Engineer: The starting design is a 90-residue minibinder: SNNLLSRSVIVARQKGNLRVIVRGGGKRTIFTVKGNFSKSDVREFRRLMRRAVEEGDERALDRAIELFRKNGVSSAFIKVFRRVMEELMQ

Its target is maltose O-acetyltransferase from Desulfovibrionaceae: MIGPNVVMDTSRHNDARADIPMREQGMTYAPITIEDDVWIGANVVITSGVNIGHGSIIGAGAVVVRDIPPFSVAVGVPCRVVRKRLDGE

Structure prediction before any mutation:
Amino acid sequence: MIGPNVVMDTSRHNDARADIPMREQGMTYAPITIEDDVWIGANVVITSGVNIGHGSIIGAGAVVVRDIPPFSVAVGVPCRVVRKRLDGE
Amino acid sequence: SNNLLSRSVIVARQKGNLRVIVRGGGKRTIFTVKGNFSKSDVREFRRLMRRAVEEGDERALDRAIELFRKNGVSSAFIKVFRRVMEELMQ
């Protein structure tokens, strides 16, 4: 389930050289991977190369700049895991 | 390749750009493609990608990538897209 207004951007400007304008350093591309049983809240941003592991929940308004492990609840800017999901015990 | 699991692809156009979503193997792989695609080129690209992904048609993938070149998609993106698609289609 993916909420409304989720932005996914699979590109980024290269920025390793501070002595050269970013537009002159080219771009890096990497796809976004979302495993099954992932719930993404509204107004989430996901950046290039991120993998969101199965069974995870991404809170509304998060900016996901790193991989999210499976069965995680992750929120915030930058997005971070705040707890693990527990199987029905 | 997992012939026991179906693969699918969705292509959406937004203001000349494309979002390509390839589903299979318990995941969705998403590309955002910057370009300036006409509606007719998106229809053709979608048809070709369905043949590539759902039928394993490598020539259809090559033709779909030619539409990237026609519509101003960067060569760096194309290189990554081809590599990832070839892995997904195995």

How do they fit together?

Analyst: All structures and binding outcomes here are computed, not measured. The binder's third strand pairs with a target strand, with backbone hydrogen bonds running from binder G26, R28 and I30 to target D36, I34 and I32. Binder I30 also nestles among target M8, I32 and I34. On the binder's third helix, A76, F77 and V80 gather around target Y29, while V84 meets target P31.

Engineer: The first round combines R23E and I30N. Would that compromise the binder's hold?

Analyst: Likely so, and severely, leaving no reliable pose. Asparagine puts a polar amide where isoleucine meets a hydrophobic patch. Binder R23, on the second strand, has no steady target contact, but either change could be responsible.

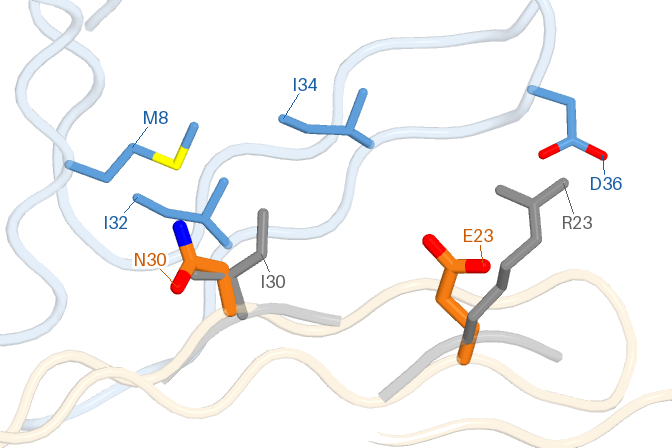
I30N and R23E are laid onto the earlier pose near target M8, I32, I34 and D36, with old side chains gray, new ones orange and target residues blue. These views use one predicted model apiece and draw its polar contacts as dashes; the text follows the consensus of the predictions, so the two can differ.

Engineer: Is binding stronger or weaker with V80L?

Analyst: Weaker, by prediction, and the pose becomes uncertain. Valine rests against target Y29, and the longer leucine may not fit there.

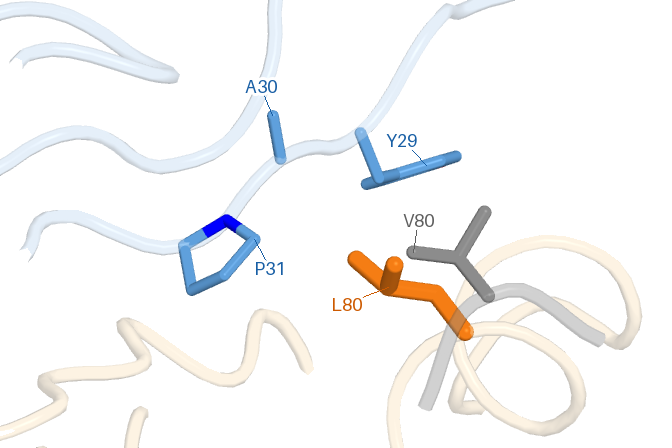
V80L is shown with target Y29, A30 and P31.

Engineer: Which way does affinity move with R23E alone?

Analyst: Sharply downward in the prediction, with no dependable pose. This change is damaging by itself, so the first round cannot be blamed on I30N. The contacts don't explain why, though reversing the charge might disturb the fold or repel acidic target residues.

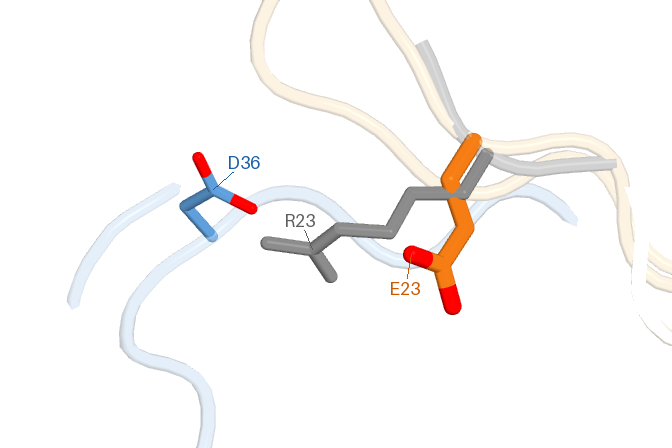
R23E is shown with target D36.

Engineer: I only have budget for improvements. Does A76L qualify?

Analyst: It doesn't; predicted binding falls steeply, and the binder cannot be placed reliably. Alanine's methyl group lies against target Y29, where leucine is probably too bulky.

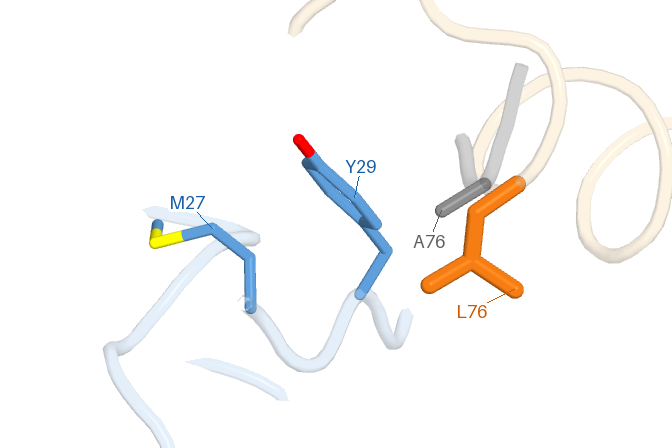
A76L is shown with target M27 and Y29.

Engineer: Would F77Q loosen the hold?

Analyst: Unlikely; it is predicted to tighten, making this the current lead. Glutamine still leans on target Y29, and binder K34 gains a salt bridge to target D9 and a hydrogen bond to target S11. A flexible side chain replacing a rigid ring may let the binder settle better.

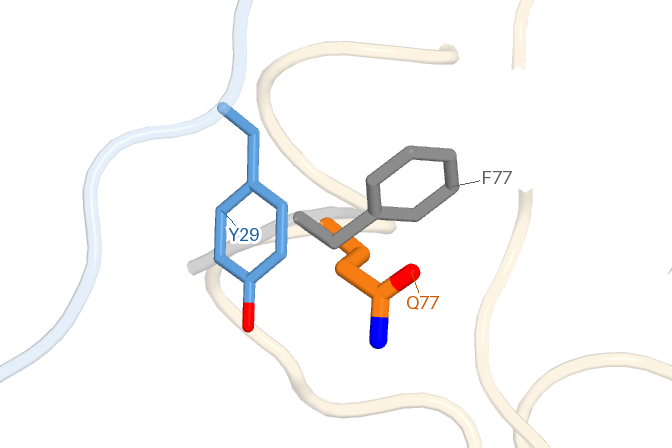
F77Q is shown with target Y29.

Engineer: Add G72K and V84M. Stronger or weaker?

Analyst: Much stronger, as modelled, so both join F77Q in the current lead. Binder loop position 72 has no steady target contact before or after, while methionine keeps valine's contact with target P31. Binder F31 now reaches target Y29 and A30, and binder R19 hydrogen-bonds to the backbone of target M8, although binder T32 loses contacts with target M8 and T10. Methionine's reach may improve the fit, but neither change is tested alone.

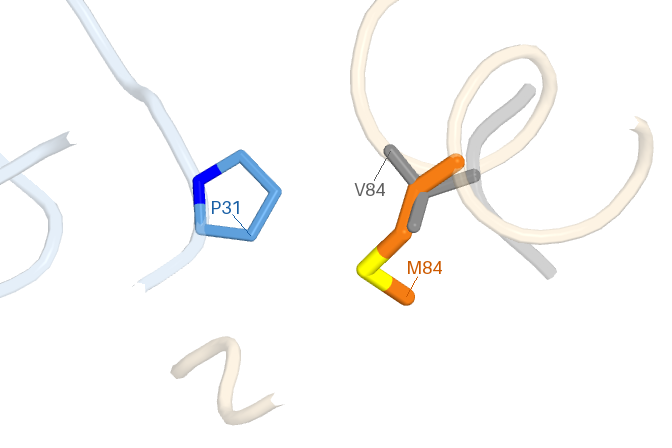
V84M is shown with target P31.

Engineer: Where does affinity go with R19M and K27N?

Analyst: Downward, in the prediction. Methionine cannot make arginine's hydrogen bond and only grazes target M8. Asparagine keeps lysine's contact with target T33 but loses target E35. Either loss could matter, and renewed bonds from binder T32 to target T10 and binder K34 to target D9 apparently don't compensate.

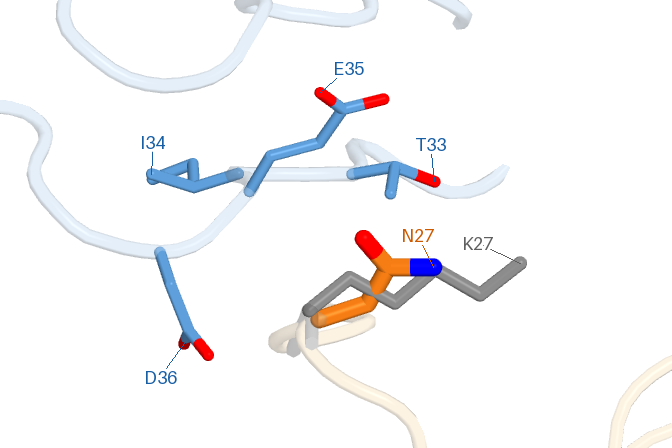
K27N is shown with target T33, I34, E35 and D36.

Engineer: Does R28Y with V42E earn a place in my budget?

Analyst: It doesn't; predicted binding is about flat, so the current lead stays. Binder position 28 bonds to target I34 through its backbone, which tyrosine can do as well as arginine. Position 42, on the binder's first helix, makes no steady contact either way. Binder K34 gains contacts with target D9 and S11, without evident benefit.

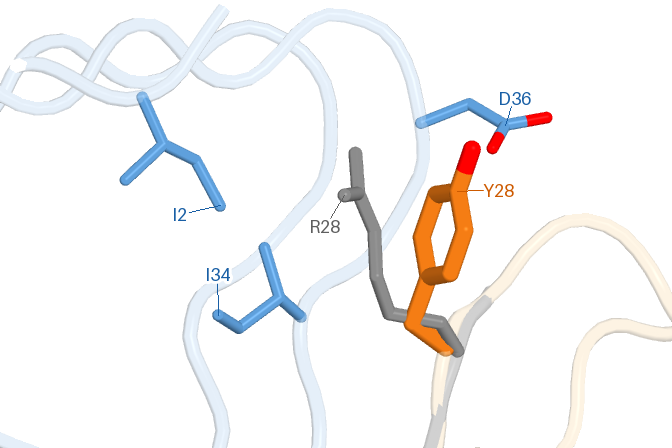
R28Y is shown with target I2, I34 and D36.

Engineer: Would K34E with A76S compromise the hold?

Analyst: Unlikely; the modelled hold stays about the same, and neither is kept. Glutamate preserves the hydrogen bond to target S11, despite sitting near the like charge of target D9. Serine only brushes target M27 and Y29, but its small size may explain why it is tolerated where leucine is not.

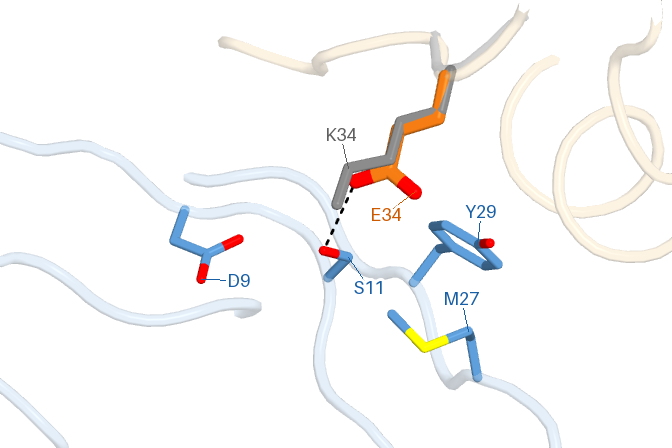
K34E is shown with target D9, S11, M27 and Y29.

Engineer: Pick the word for K27T with F31R: stronger or weaker?

Analyst: Weaker, by a wide predicted margin, with no trustworthy pose. In the current lead, binder F31 covers target Y29, A30 and P31, a largely nonpolar surface that probably suits a ring better than charged arginine. Threonine also lacks lysine's reach along target T33 and E35, so the blame cannot be assigned.

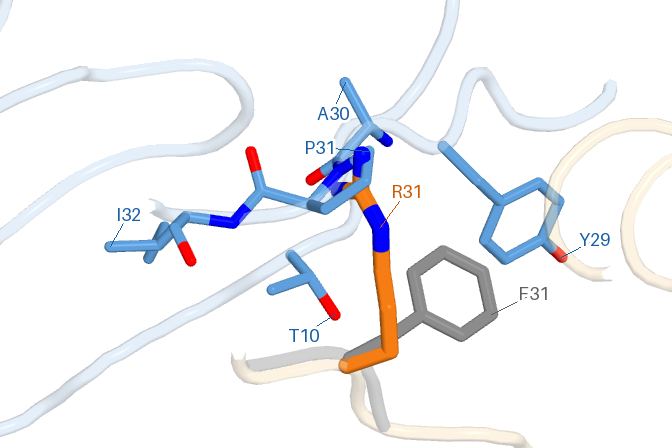
F31R is laid onto the earlier pose beside target T10, Y29, A30, P31 and I32.

Engineer: Which direction does affinity take with Q77F and M84V?

Analyst: Far downward, as computed. The restored residues still touch target Y29 and P31 respectively, but binder R19 loses its bond to target M8, and binder F31 loses target Y29 and A30. This variant is the starting design plus G72K, which suggests that the loop lysine alone cannot sustain the gains.

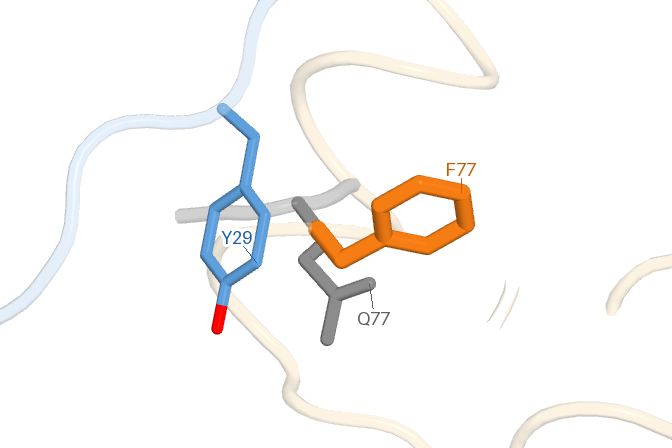
Q77F is shown with target Y29.

Engineer: Does M84H qualify as an improvement?

Analyst: No, expected binding drops heavily. Histidine still meets target P31 and binder T32 gains contact with target T10, but binder F31 again leaves target Y29 and A30. A flexible, nonpolar methionine may support that neighboring contact better than a polar ring does.

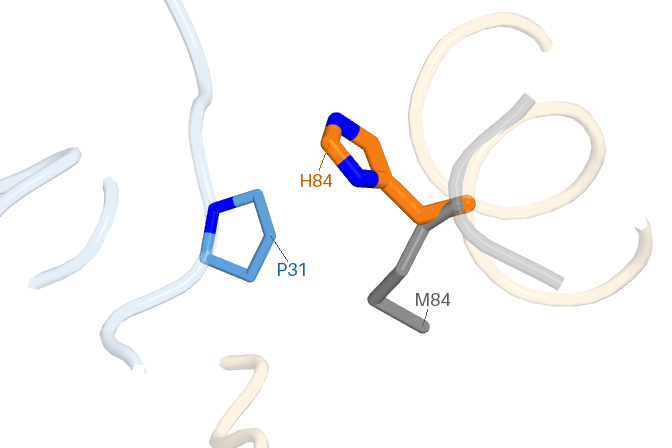
M84H is shown with target P31.

Engineer: Is K34R likely to weaken the hold?

Analyst: No, it is predicted to stay much the same, and the change is not carried forward. Arginine keeps the hydrogen bond to target S11 and adds a salt bridge to target D9. Together with the glutamate round, this suggests that charge here matters little.

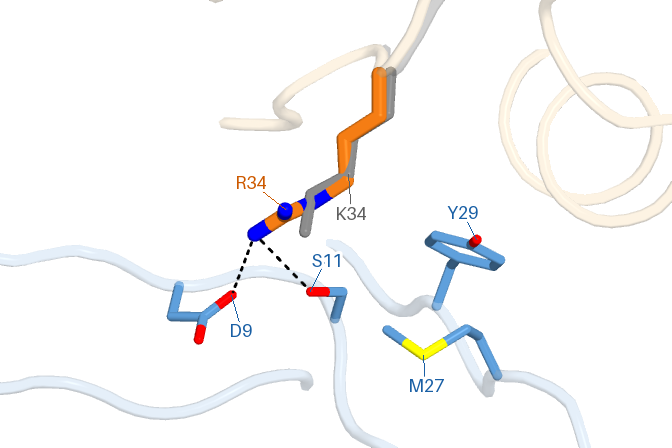
K34R is shown with target D9, S11, M27 and Y29.

Engineer: Stronger or weaker with I30T and K34Y?

Analyst: Far weaker in the prediction, with no settled pose. Threonine is smaller and more polar than isoleucine, probably a poor match for target M8, I32 and I34. Binder position 34 tolerates other changes, which casts suspicion on I30T, but tyrosine could also disrupt the contact with target S11.

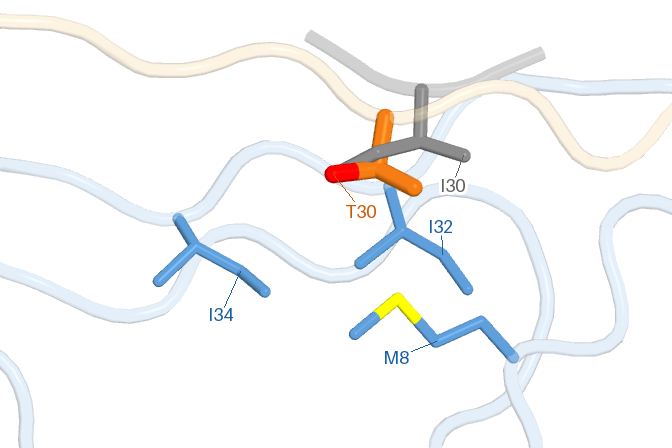
I30T is shown with target M8, I32 and I34.

Engineer: How does affinity move with Q77N?

Analyst: Steeply downward, as modelled, and the pose is uncertain. Asparagine keeps the amide but is one methylene shorter, so glutamine's length may be what lets it lie against target Y29.

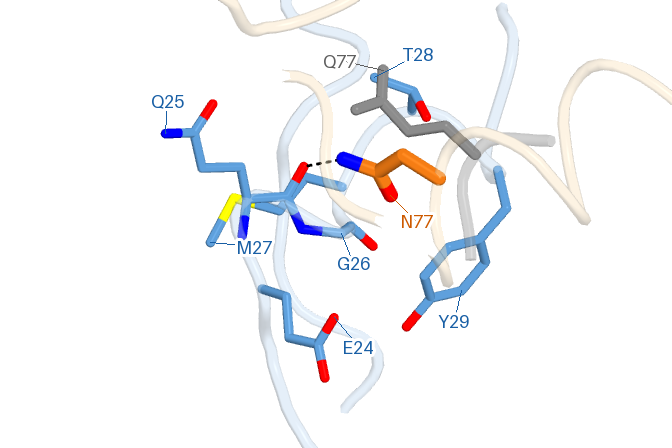
Q77N is shown with target E24, Q25, G26, M27, T28 and Y29.

Engineer: Is R23Q with K27N worth my budget?

Analyst: It isn't; predicted binding falls a long way, with no reliable placement. Asparagine may again give up target E35, and glutamine removes the charge of binder R23, already a sensitive position. This round cannot separate the two.

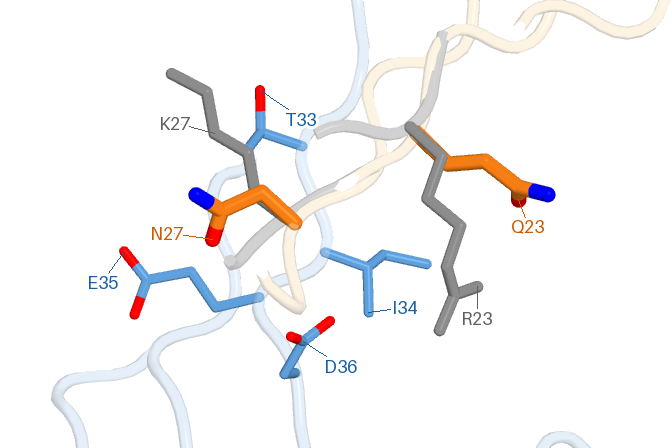
K27N and R23Q are laid onto the earlier pose near target T33, I34, E35 and D36.

Engineer: Would R63K compromise the hold?

Analyst: Unlikely; the computed hold is about equal, and the current lead stays. The change keeps a positive charge on the binder's second helix, where neither residue steadily contacts the target.

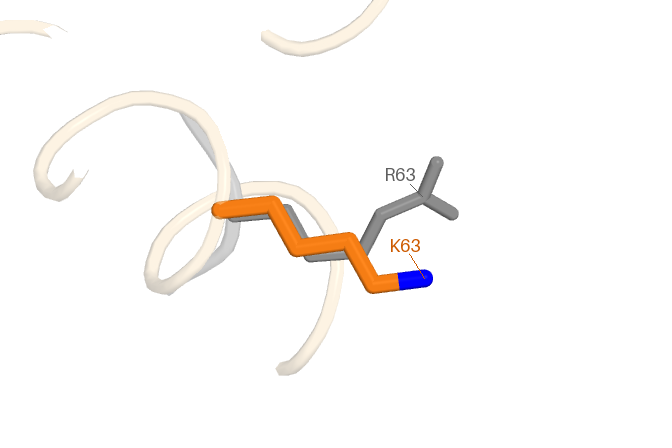
R63K is shown with no target residue close enough to draw.

Engineer: And V80L, now on the current lead: stronger or weaker?

Analyst: Much weaker, by prediction. Leucine still touches target Y29, but binder F31 loses target Y29 and A30. The extra bulk may push the surfaces apart, which would also fit its setback in the starting design.

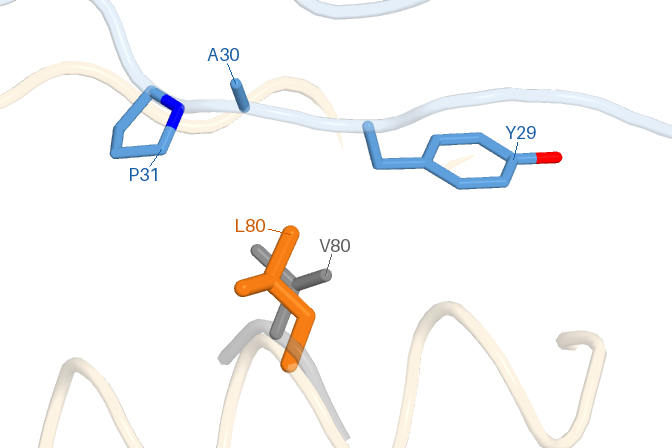
V80L is shown with target Y29, A30 and P31.

Engineer: Which way does affinity go with R23A and I30S?

Analyst: Far downward, as predicted, leaving no credible pose. Serine offers little to the hydrophobic patch of target M8, I32 and I34, and alanine strips away arginine's charge and length. Either could account for the loss.

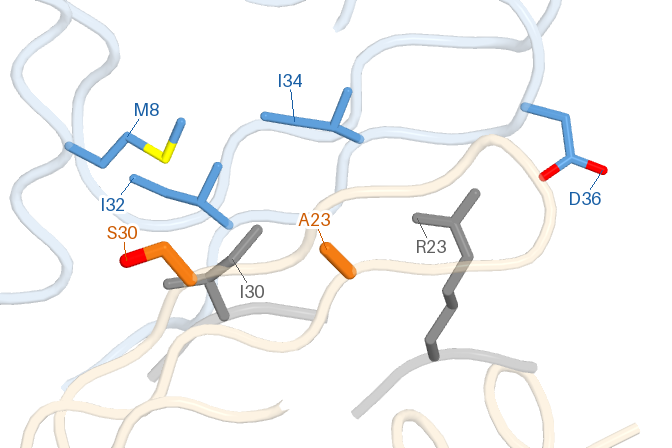
I30S and R23A are shown with target M8, I32, I34 and D36.

Engineer: Which design comes out best overall?

Analyst: The one carrying G72K, F77Q and V84M. It is predicted to bind far better than the start, with a confidently modelled interface: SNNLLSRSVIVARQKGNLRVIVRGGGKRTIFTVKGNFSKSDVREFRRLMRRAVEEGDERALDRAIELFRKNKVSSAQIKVFRRMMEELMQ

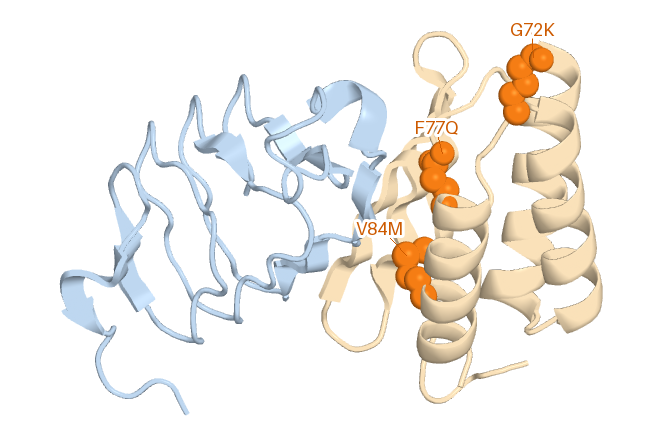
The whole final complex shows the target in pale blue and the binder in pale orange, with the G72K, F77Q and V84M side chains as orange spheres.

Engineer: So what does this target want from a binder?

Analyst: The predictions favor backbone pairing along target I32, I34 and D36, supported by nonpolar side chains: binder I30 against target M8, I32 and I34, and binder F31 across target Y29, A30 and P31. Long side chains at binder R19 and K27 reach target M8 and E35 respectively. These four positions are only changed in pairs with other changes, so their individual importance is inferred.

On the binder's third helix, the predictions favor a close match in size: a small residue at 76, glutamine at 77 and valine at 80 around target Y29, with methionine at 84 against target P31. They disfavor leucine at 76 or 80, asparagine at 77 and histidine at 84, as well as the variants with polar residues at 30 or 31. Binder positions 28, 34, 42 and 63 appear more forgiving. Binder R23 looks worth keeping despite its lack of steady contact, since every variant replacing it is predicted to bind far worse.